Researcher: The target is acylphosphatase: MLLIINRLTYQQKTSTMKRLHIYVSGIVQGVFFRQSTLTKAKEFGIYGWVKNLRDGGVEIVCEGDEESLKKMAIWCKKGPDGAFVSGIDVQWEDFKNEFKKFQINY

The starting binder is a nanobody: QVQLVQSGGGLVQAGGSLRLSCAASVRIDSDFIMGWYRQAPGKQRELVADILGDDITAYADSGKGRFTISRDNAKNTVYLQMNRLKPEDTAVYYCHAKIFGGGDISAWGQGTQVTVSS

Here is the predicted structure of the unmutated complex.
Amino acid sequence: MLLIINRLTYQQKTSTMKRLHIYVSGIVQGVFFRQSTLTKAKEFGIYGWVKNLRDGGVEIVCEGDEESLKKMAIWCKKGPDGAFVSGIDVQWEDFKNEFKKFQINY
Amino acid sequence: QVQLVQSGGGLVQAGGSLRLSCAASVRIDSDFIMGWYRQAPGKQRELVADILGDDITAYADSGKGRFTISRDNAKNTVYLQMNRLKPEDTAVYYCHAKIFGGGDISAWGQGTQVTVSS
């Protein structure tokens, strides 16, 4: 019996593309949080933006595959070494295909 | 092999509450991503809520503000508290566990029917 290999030559990744909306509170501004988030987004291969909020928090919106977005949320709970995260709010949203890069918004 | 045993479903009037439980056969720790999914007839299974790592909860829009996911590590159990239920919440609810970075081992619970009458 011979295995037919042609059915395994190419598997397009199922696009479970998702959108994650994250709010981070604590001592999170002025500690390179936004730059570290950009670095992590490039590492995880996800797109979107991060910005500082007037209340002292940080807001992130990102799109990508579900597993990569989960990694981002887990990282945001800890943040960079100079940060102290006191709270995190994470929300799954419908994928909009809104972004072509990850950027810092001001 | 992780086995997940669910309980807590049933029939409830709109506006009512139910609490779903999902007990694991092995210790659940921070390496597990635990979540609740649901599937209505003729629809794809959709995420409702996750616990990521130790204590990060994430919710889909459909149940945000009404549903609460929680974990009791002493009982190896994850819960979904569902309040202000609506007929559109009618579905089979599934618990899911995944060990991230450990070879992508995952398990599904057996499913529990939630039926919300108008």
């Amino acid at each position: 019996m011979l295995l037919i290999i042609n059915r395994l030559t190419y598997q397009q990744k199922t696009s479970t593309m998702k959108r994650l909306h994250i709010y981070v509170s604590g001592i999170v501004q002025g500690v390179f949080f936004r730059q570290s988030t950009l670095t992590k987004a490039k590492e995880f291969g996800i797109y979107g933006w991060v910005k500082n909020l007037r209340d002292g928090g940080v807001e992130i919106v990102c799109e990508g595959d579900e597993e990569s977005l989960k990694k981002m949320a887990i990282w945001c709970k800890k943040g960079p070494d100079g940060a102290f995260v006191s709270g995190i709010d994470v929300q799954w949203e419908d994928f909009k295909n809104e972004f072509k890069k990850f950027q810092i918004n001001y | 092999q992780v086995q997940l045993v669910q309980s807590g479903g049933g029939l409830v009037q709109a506006g009512g509450s139910l609490r779903l439980s999902c007990a694991a056969s092995v210790r659940i720790d921070s390496d597990f991503i635990m979540g609740w999914y649901r599937q209505a007839p003729g629809k794809q299974r959709e995420l409702v809520a996750d616990i990521l790592g130790d204590d990060i909860t994430a919710y889909a829009d459909s149940g945000k503000g009404r549903f609460t996911i929680s974990r009791d590590n002493a009982k190896n159990t994850v819960y979904l508290q569902m309040n202000r239920l609506k007929p559109e919440d009618t579905a089979v609810y599934y618990c899911h566990a995944k060990i991230f970075g450990g070879g992508d081992i995952s398990a599904w619970g057996q499913g529990t029917q939630v039926t919300v009458s108008s």

With each chain numbered sequentially, where does it sit?

Modeller: Across the target's helical face from E66 to K77 and the strand from V90 to W92. All structures and binding effects here come from computation, not measurement.

Researcher: The first variant changes binder Y to V at position 59 and F to M at 100. Y59 hydrogen-bonds backbone to backbone with target W92, and F100 rests on target K71. What's the predicted binding outcome?

Modeller: No meaningful shift, so neither edit is kept. V59 only grazes the strand, M100 lies against target I74, and binder D50 gains a hydrogen bond to W92. Gains and losses may cancel.

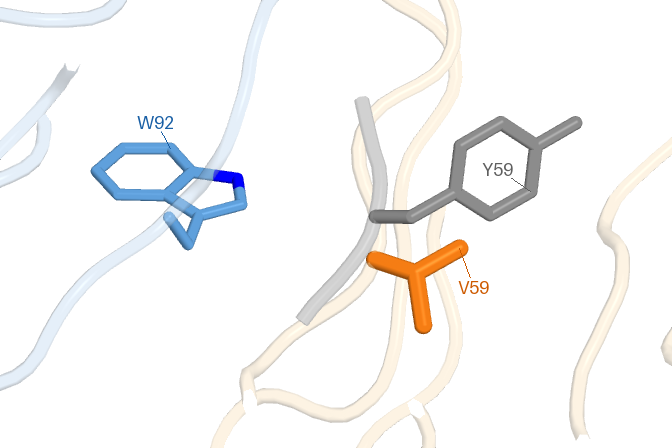
Y to V at position 59 near target W92, with old side chains gray, new ones orange and target residues blue. Throughout, dashed lines are the polar contacts of just the one model drawn; the discussion ignores those that don't recur across predictions.

Researcher: Take A to I at position 58, which sits against target V90 and W92, with F to R at 100, against K71. Is the modelled association less stable?

Modeller: Yes, much less, with no reliable placement. Isoleucine may crowd the strand, or arginine repel the target's lysines.

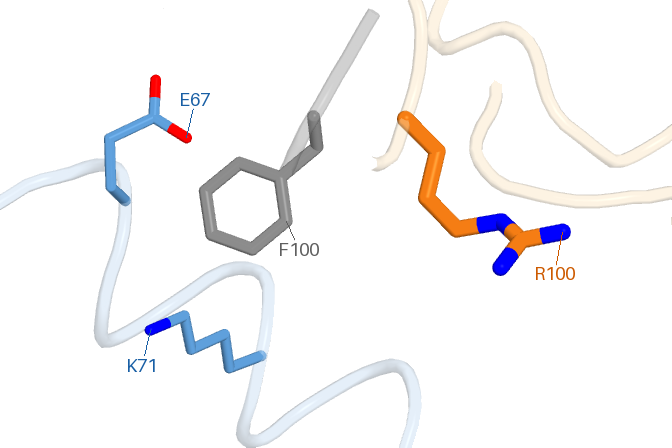
F to R at position 100, overlaid on the lead's pose near target E67 and K71.

Researcher: Now L to M at position 52, K to I at 98 and F to N at 100. L52 touches target K70 and I74, K98 pairs with E67, and F100 meets K71. Which way does predicted affinity move?

Modeller: Downward, and the pose is uncertain. Removing a salt bridge and an aromatic contact together may be too costly.

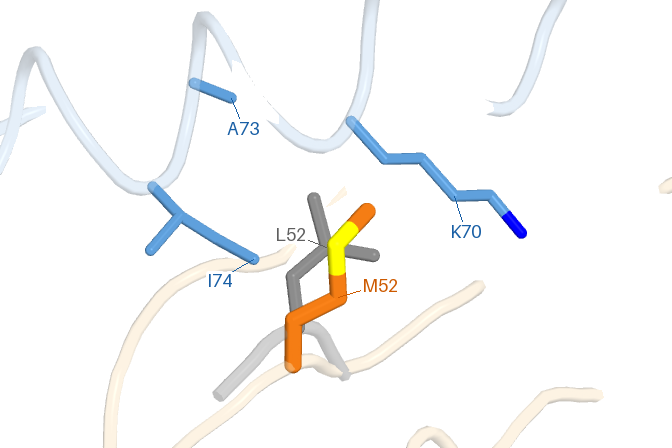
L to M at position 52, overlaid near target K70, A73 and I74.

Researcher: Consider D to Y at position 50, T to W at 57 and F to W at 100. D50 forms a salt bridge with target K70 despite nearby E66, T57 brushes V90, and F100 contacts K71. Is predicted affinity lost?

Modeller: Yes, heavily, and no clear pose emerges. The lost charge or the added bulk could be responsible.

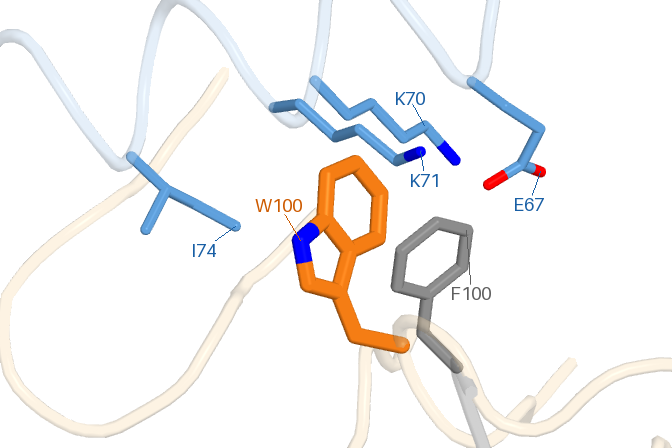
F to W at position 100, overlaid near target E67, K70, K71 and I74.

Researcher: Next come G to F at position 53, I to V at 56 and K to F at 98. G53 has no steady partner, I56 covers target I74 and K77, and K98 pairs with E67. Is the binder predicted to be less effective?

Modeller: Yes, far less, with its position unresolved. Losing glycine's flexibility, some packing or the salt bridge could each contribute.

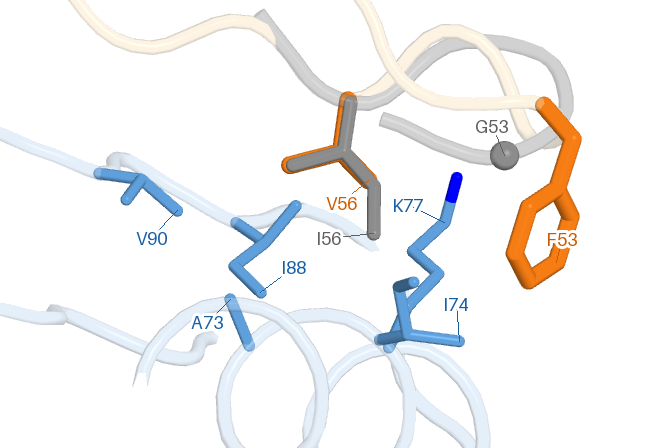
I to V at position 56 and G to F at 53, overlaid near target I74 and K77.

Researcher: I33 and D50 both contact target K70. Does I to V at position 33 with D to N at 50 disrupt the modelled association?

Modeller: Yes, severely, leaving no trustworthy pose. Asparagine resembles aspartate in shape but cannot form its salt bridge, which may matter.

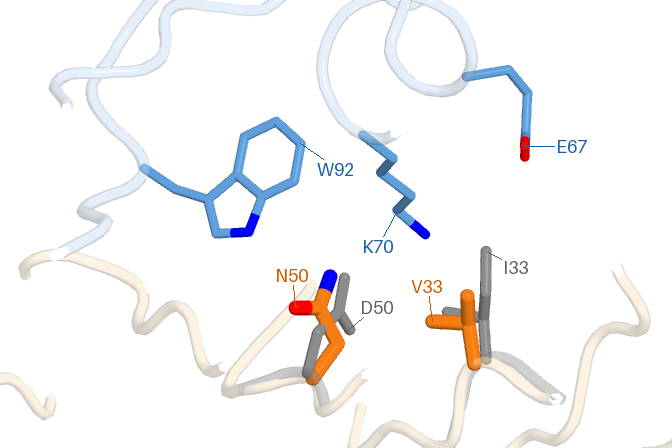
D to N at position 50 and I to V at 33, overlaid near target K70 and W92.

Researcher: L52 lies on target K70 and I74, and I56 on I74 and K77. What's the predicted outcome of L to F at position 52 with I to E at 56?

Modeller: A large reduction, with no settled placement. Glutamate may suit hydrophobic I74 poorly, though neither edit is isolated.

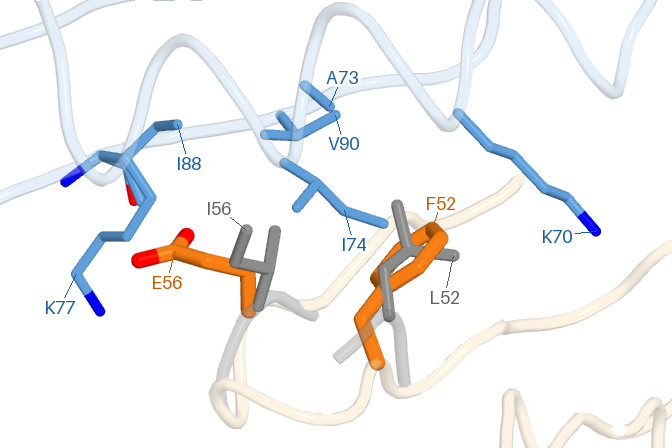
I to E at position 56 and L to F at 52, overlaid near target K70, I74 and K77.

Researcher: Take D to K at position 50, D to P at 55 and A to S at 58. The aspartates pair with target K70 and K77 respectively, and A58 meets V90 and W92. Is the modelled association less stable?

Modeller: Yes, far less, and the pose is doubtful. Both salt bridges become impossible, and the new lysine probably repels K70.

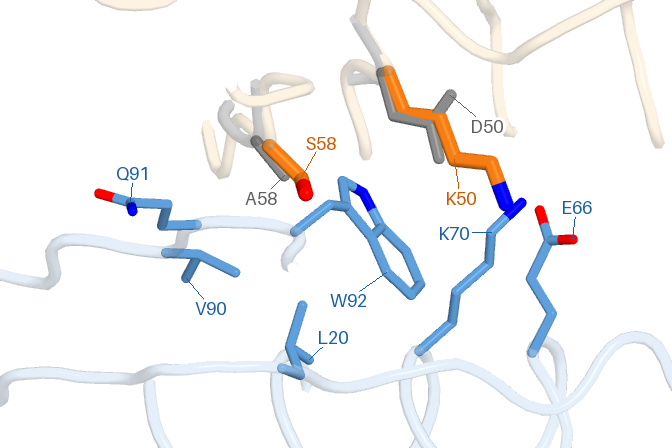
D to K at position 50 and A to S at 58, overlaid near target K70, V90 and W92.

Researcher: Now D to M at position 50, G to L at 53 and A to W at 58. These replace K70's charge partner, a glycine without steady contacts and the methyl against V90 and W92. Where does predicted affinity go?

Modeller: Sharply downward, with no dependable pose. Methionine cannot balance K70's charge, and tryptophan may not fit against the strand.

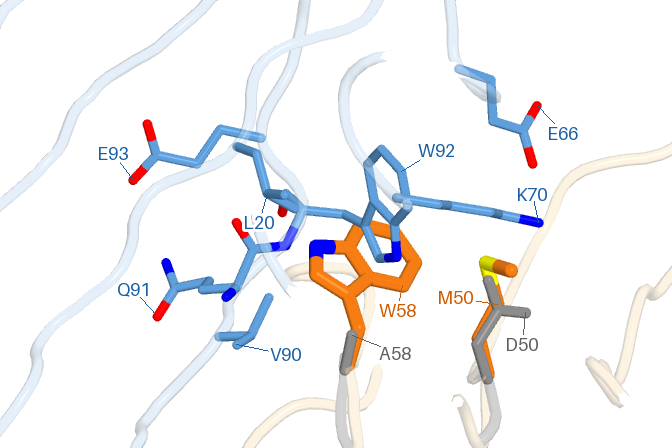
A to W at position 58 and D to M at 50, overlaid near target K70, V90 and W92.

Researcher: G53 makes no lasting contact, while Y59 bonds to the backbone of target W92. Does G to W at position 53 with Y to K at 59 lose predicted affinity?

Modeller: Yes, a great deal, and placement is unclear. Every bulky replacement at 53 has fared badly, suggesting the loop needs glycine, but each came with other edits.

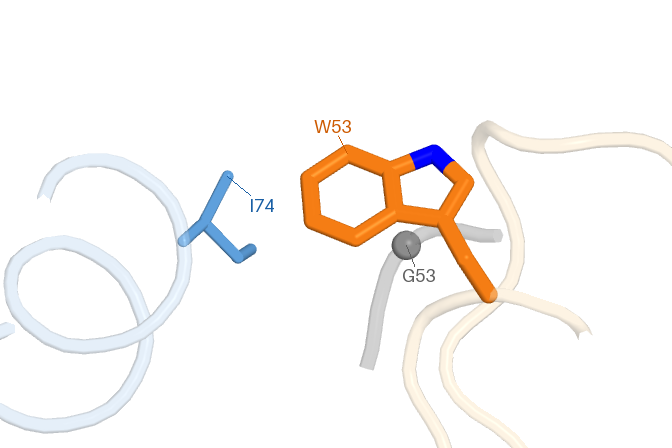
G to W at position 53, overlaid near target I74.

Researcher: Does I to V at position 33 alone, against target K70, make the binder less effective in the predictions?

Modeller: No, more effective, and it becomes the current lead. V33 still touches K70, which gains a hydrogen bond from binder Y37. The smaller side chain may give the lysine room. This also implicates D to N at position 50 in the earlier pairing.

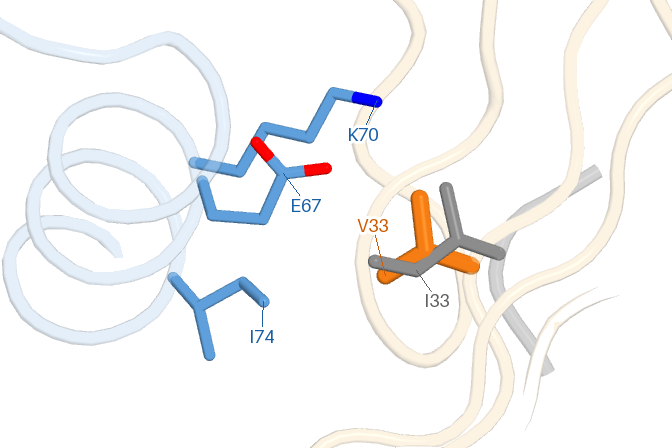
I to V at position 33 near target E67, K70 and I74.

Researcher: Consider L to F at position 52, K to Y at 98 and F to L at 100. In the current lead, L52 touches target K70 and I74, K98 pairs with E67, and F100 spans E67, K70 and K71. Is the modelled association disrupted?

Modeller: No, it is strongly promoted, and all three edits carry forward. The pose shifts. F52 covers K70, A73 and I74; Y98 hydrogen-bonds to K70 and touches K13 and E67; L100 rests on E67 and K70. Binder residues 103 to 105 reach target Y10, Q12 and K13, while binder Y37 loses its hydrogen bonds.

Fuller packing around K70 plausibly outweighs the lost salt bridge, though no edit earns separate credit. Since F52 works here, glutamate at 56 looks the likelier earlier problem.

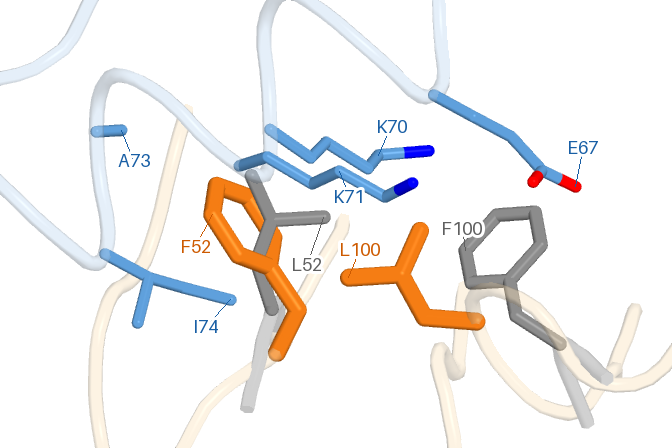
F to L at position 100 and L to F at 52 near target E67, K70 and I74, with the old binder overlaid on the new pose.

Researcher: Next are T to L at position 57, A to I at 58 and G to E at 101. T57 skims target V90, A58 meets V90 and W92, and G101's backbone bonds to E67. What's the predicted outcome?

Modeller: A large reduction, without a credible pose. Crowding at 58 is again plausible, as is repulsion between the new glutamate and E67.

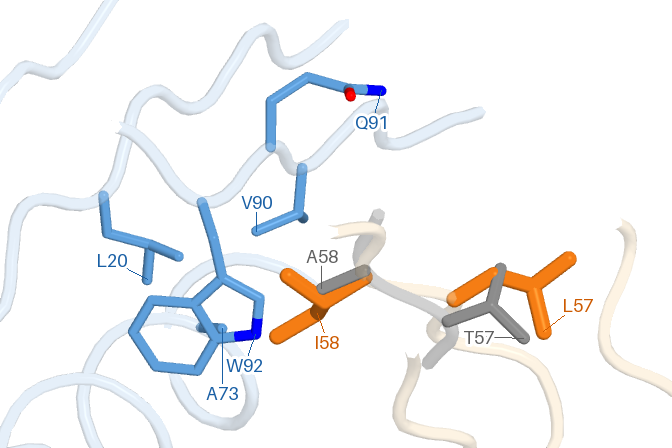
A to I at position 58 and T to L at 57 near target V90 and W92.

Researcher: D104 leans on target Q12. Does D to N at position 104 destabilize the modelled association?

Modeller: No, stability is about the same, and the current lead stays. N104 has no steady partner, so that contact seems to matter little.

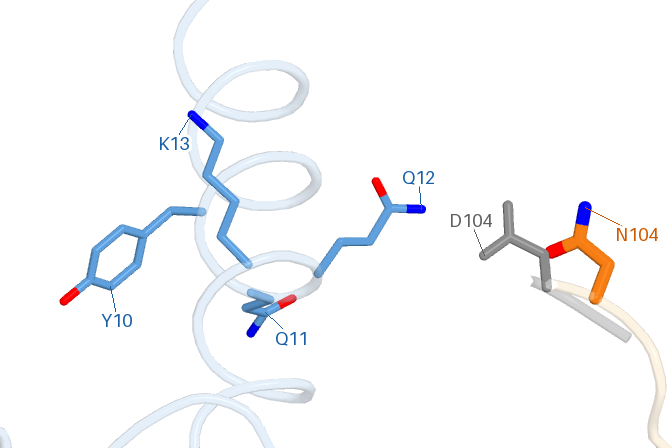
D to N at position 104 near target Y10, Q11, Q12 and K13.

Researcher: Which way does predicted affinity move with D to S at position 104, the same neighbor of Q12?

Modeller: It stays put, so D104 remains. Serine makes no lasting contact, and binder G103 and I105 release target K13 and Y10. That whole patch appears dispensable.

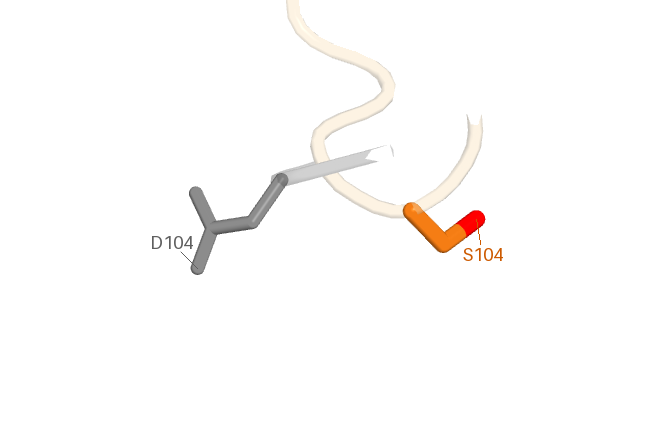
D to S at position 104, with the old binder overlaid on the new pose.

Researcher: V33 touches target K70, and G101's backbone bonds to E67. Does V to D at position 33 with G to K at 101 lose predicted affinity?

Modeller: Yes, substantially, although D33 forms a salt bridge with K70. The pose shifts, K101 finds no partner, Y98's hydrogen bond and L100's packing with K70 vanish, and G103 releases K13. The new charge pair apparently cannot compensate.

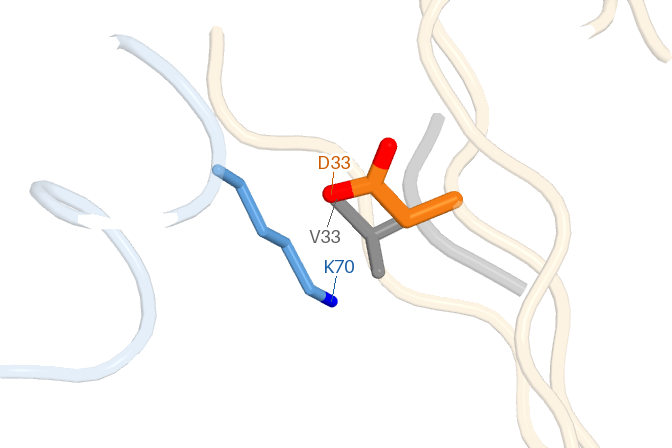
V to D at position 33 near target K70.

Researcher: Take M to V at position 34, which has no steady target contact, and T to K at 57, which grazes V90. Is the binder predicted to be less effective?

Modeller: No, more effective, and both edits join the current lead. Neither gains a contact. Binder D54's backbone now bonds to target K77, while contacts with Q12 and K13 fade. The contacts don't clearly explain the gain.

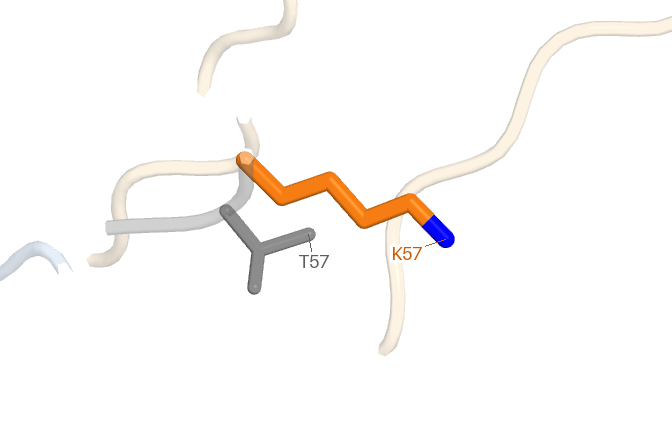
T to K at position 57, with no target residue close enough to draw.

Researcher: Y59 now bonds backbone to backbone with target V90 and W92. Does Y to I at position 59 disrupt the modelled association?

Modeller: Yes, severely, and the pose becomes unreliable. Tyrosine may support that strand pairing, but similarly branched valine was tolerated in an earlier design alongside another edit, so the effect may depend on context.

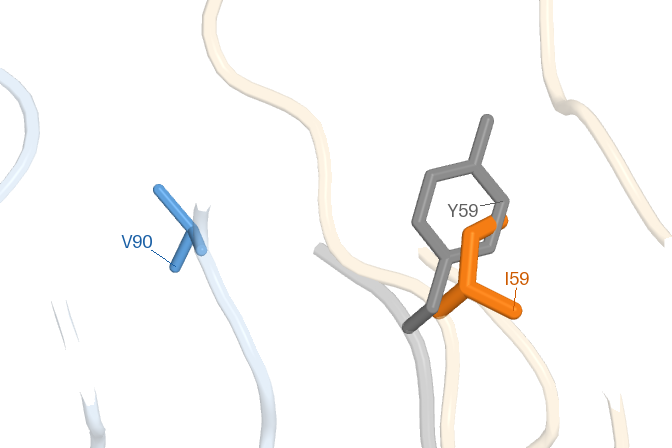
Y to I at position 59, overlaid on the lead's pose near target V90.

Researcher: Which design is best overall?

Modeller: The one carrying V33, V34, F52, K57, Y98 and L100. It is predicted to bind far better than the start, with a confidently modelled interface: QVQLVQSGGGLVQAGGSLRLSCAASVRIDSDFVVGWYRQAPGKQRELVADIFGDDIKAYADSGKGRFTISRDNAKNTVYLQMNRLKPEDTAVYYCHAYILGGGDISAWGQGTQVTVSS

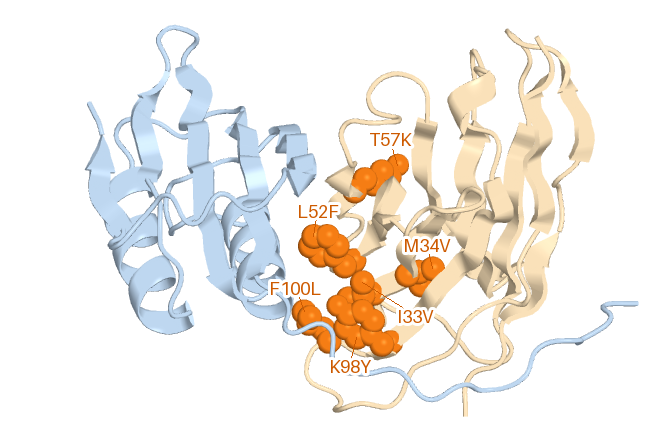
The final complex, with the target pale blue, the binder pale orange and changed side chains as orange spheres.

Researcher: What does this target want from a binder?

Modeller: The predictions favor surrounding target K70 with binder D50's negative charge, Y98's hydrogen bond and nonpolar packing from a compact V33, F52 and L100. Hydrophobic F52 and I56 cover target I74. Along the target's strand, they favor a small A58 and tyrosine at 59 for the backbone pairing, with binder L47 against W92 and D61 and K64 meeting Q91. Position 104 tolerates other small polar residues.

They disfavor isoleucine at 59 in this design. More tentatively, since these edits came in combinations, avoid removing the charge at 50, adding bulk at 53 or 58, or placing charges at 33, 56 or 101.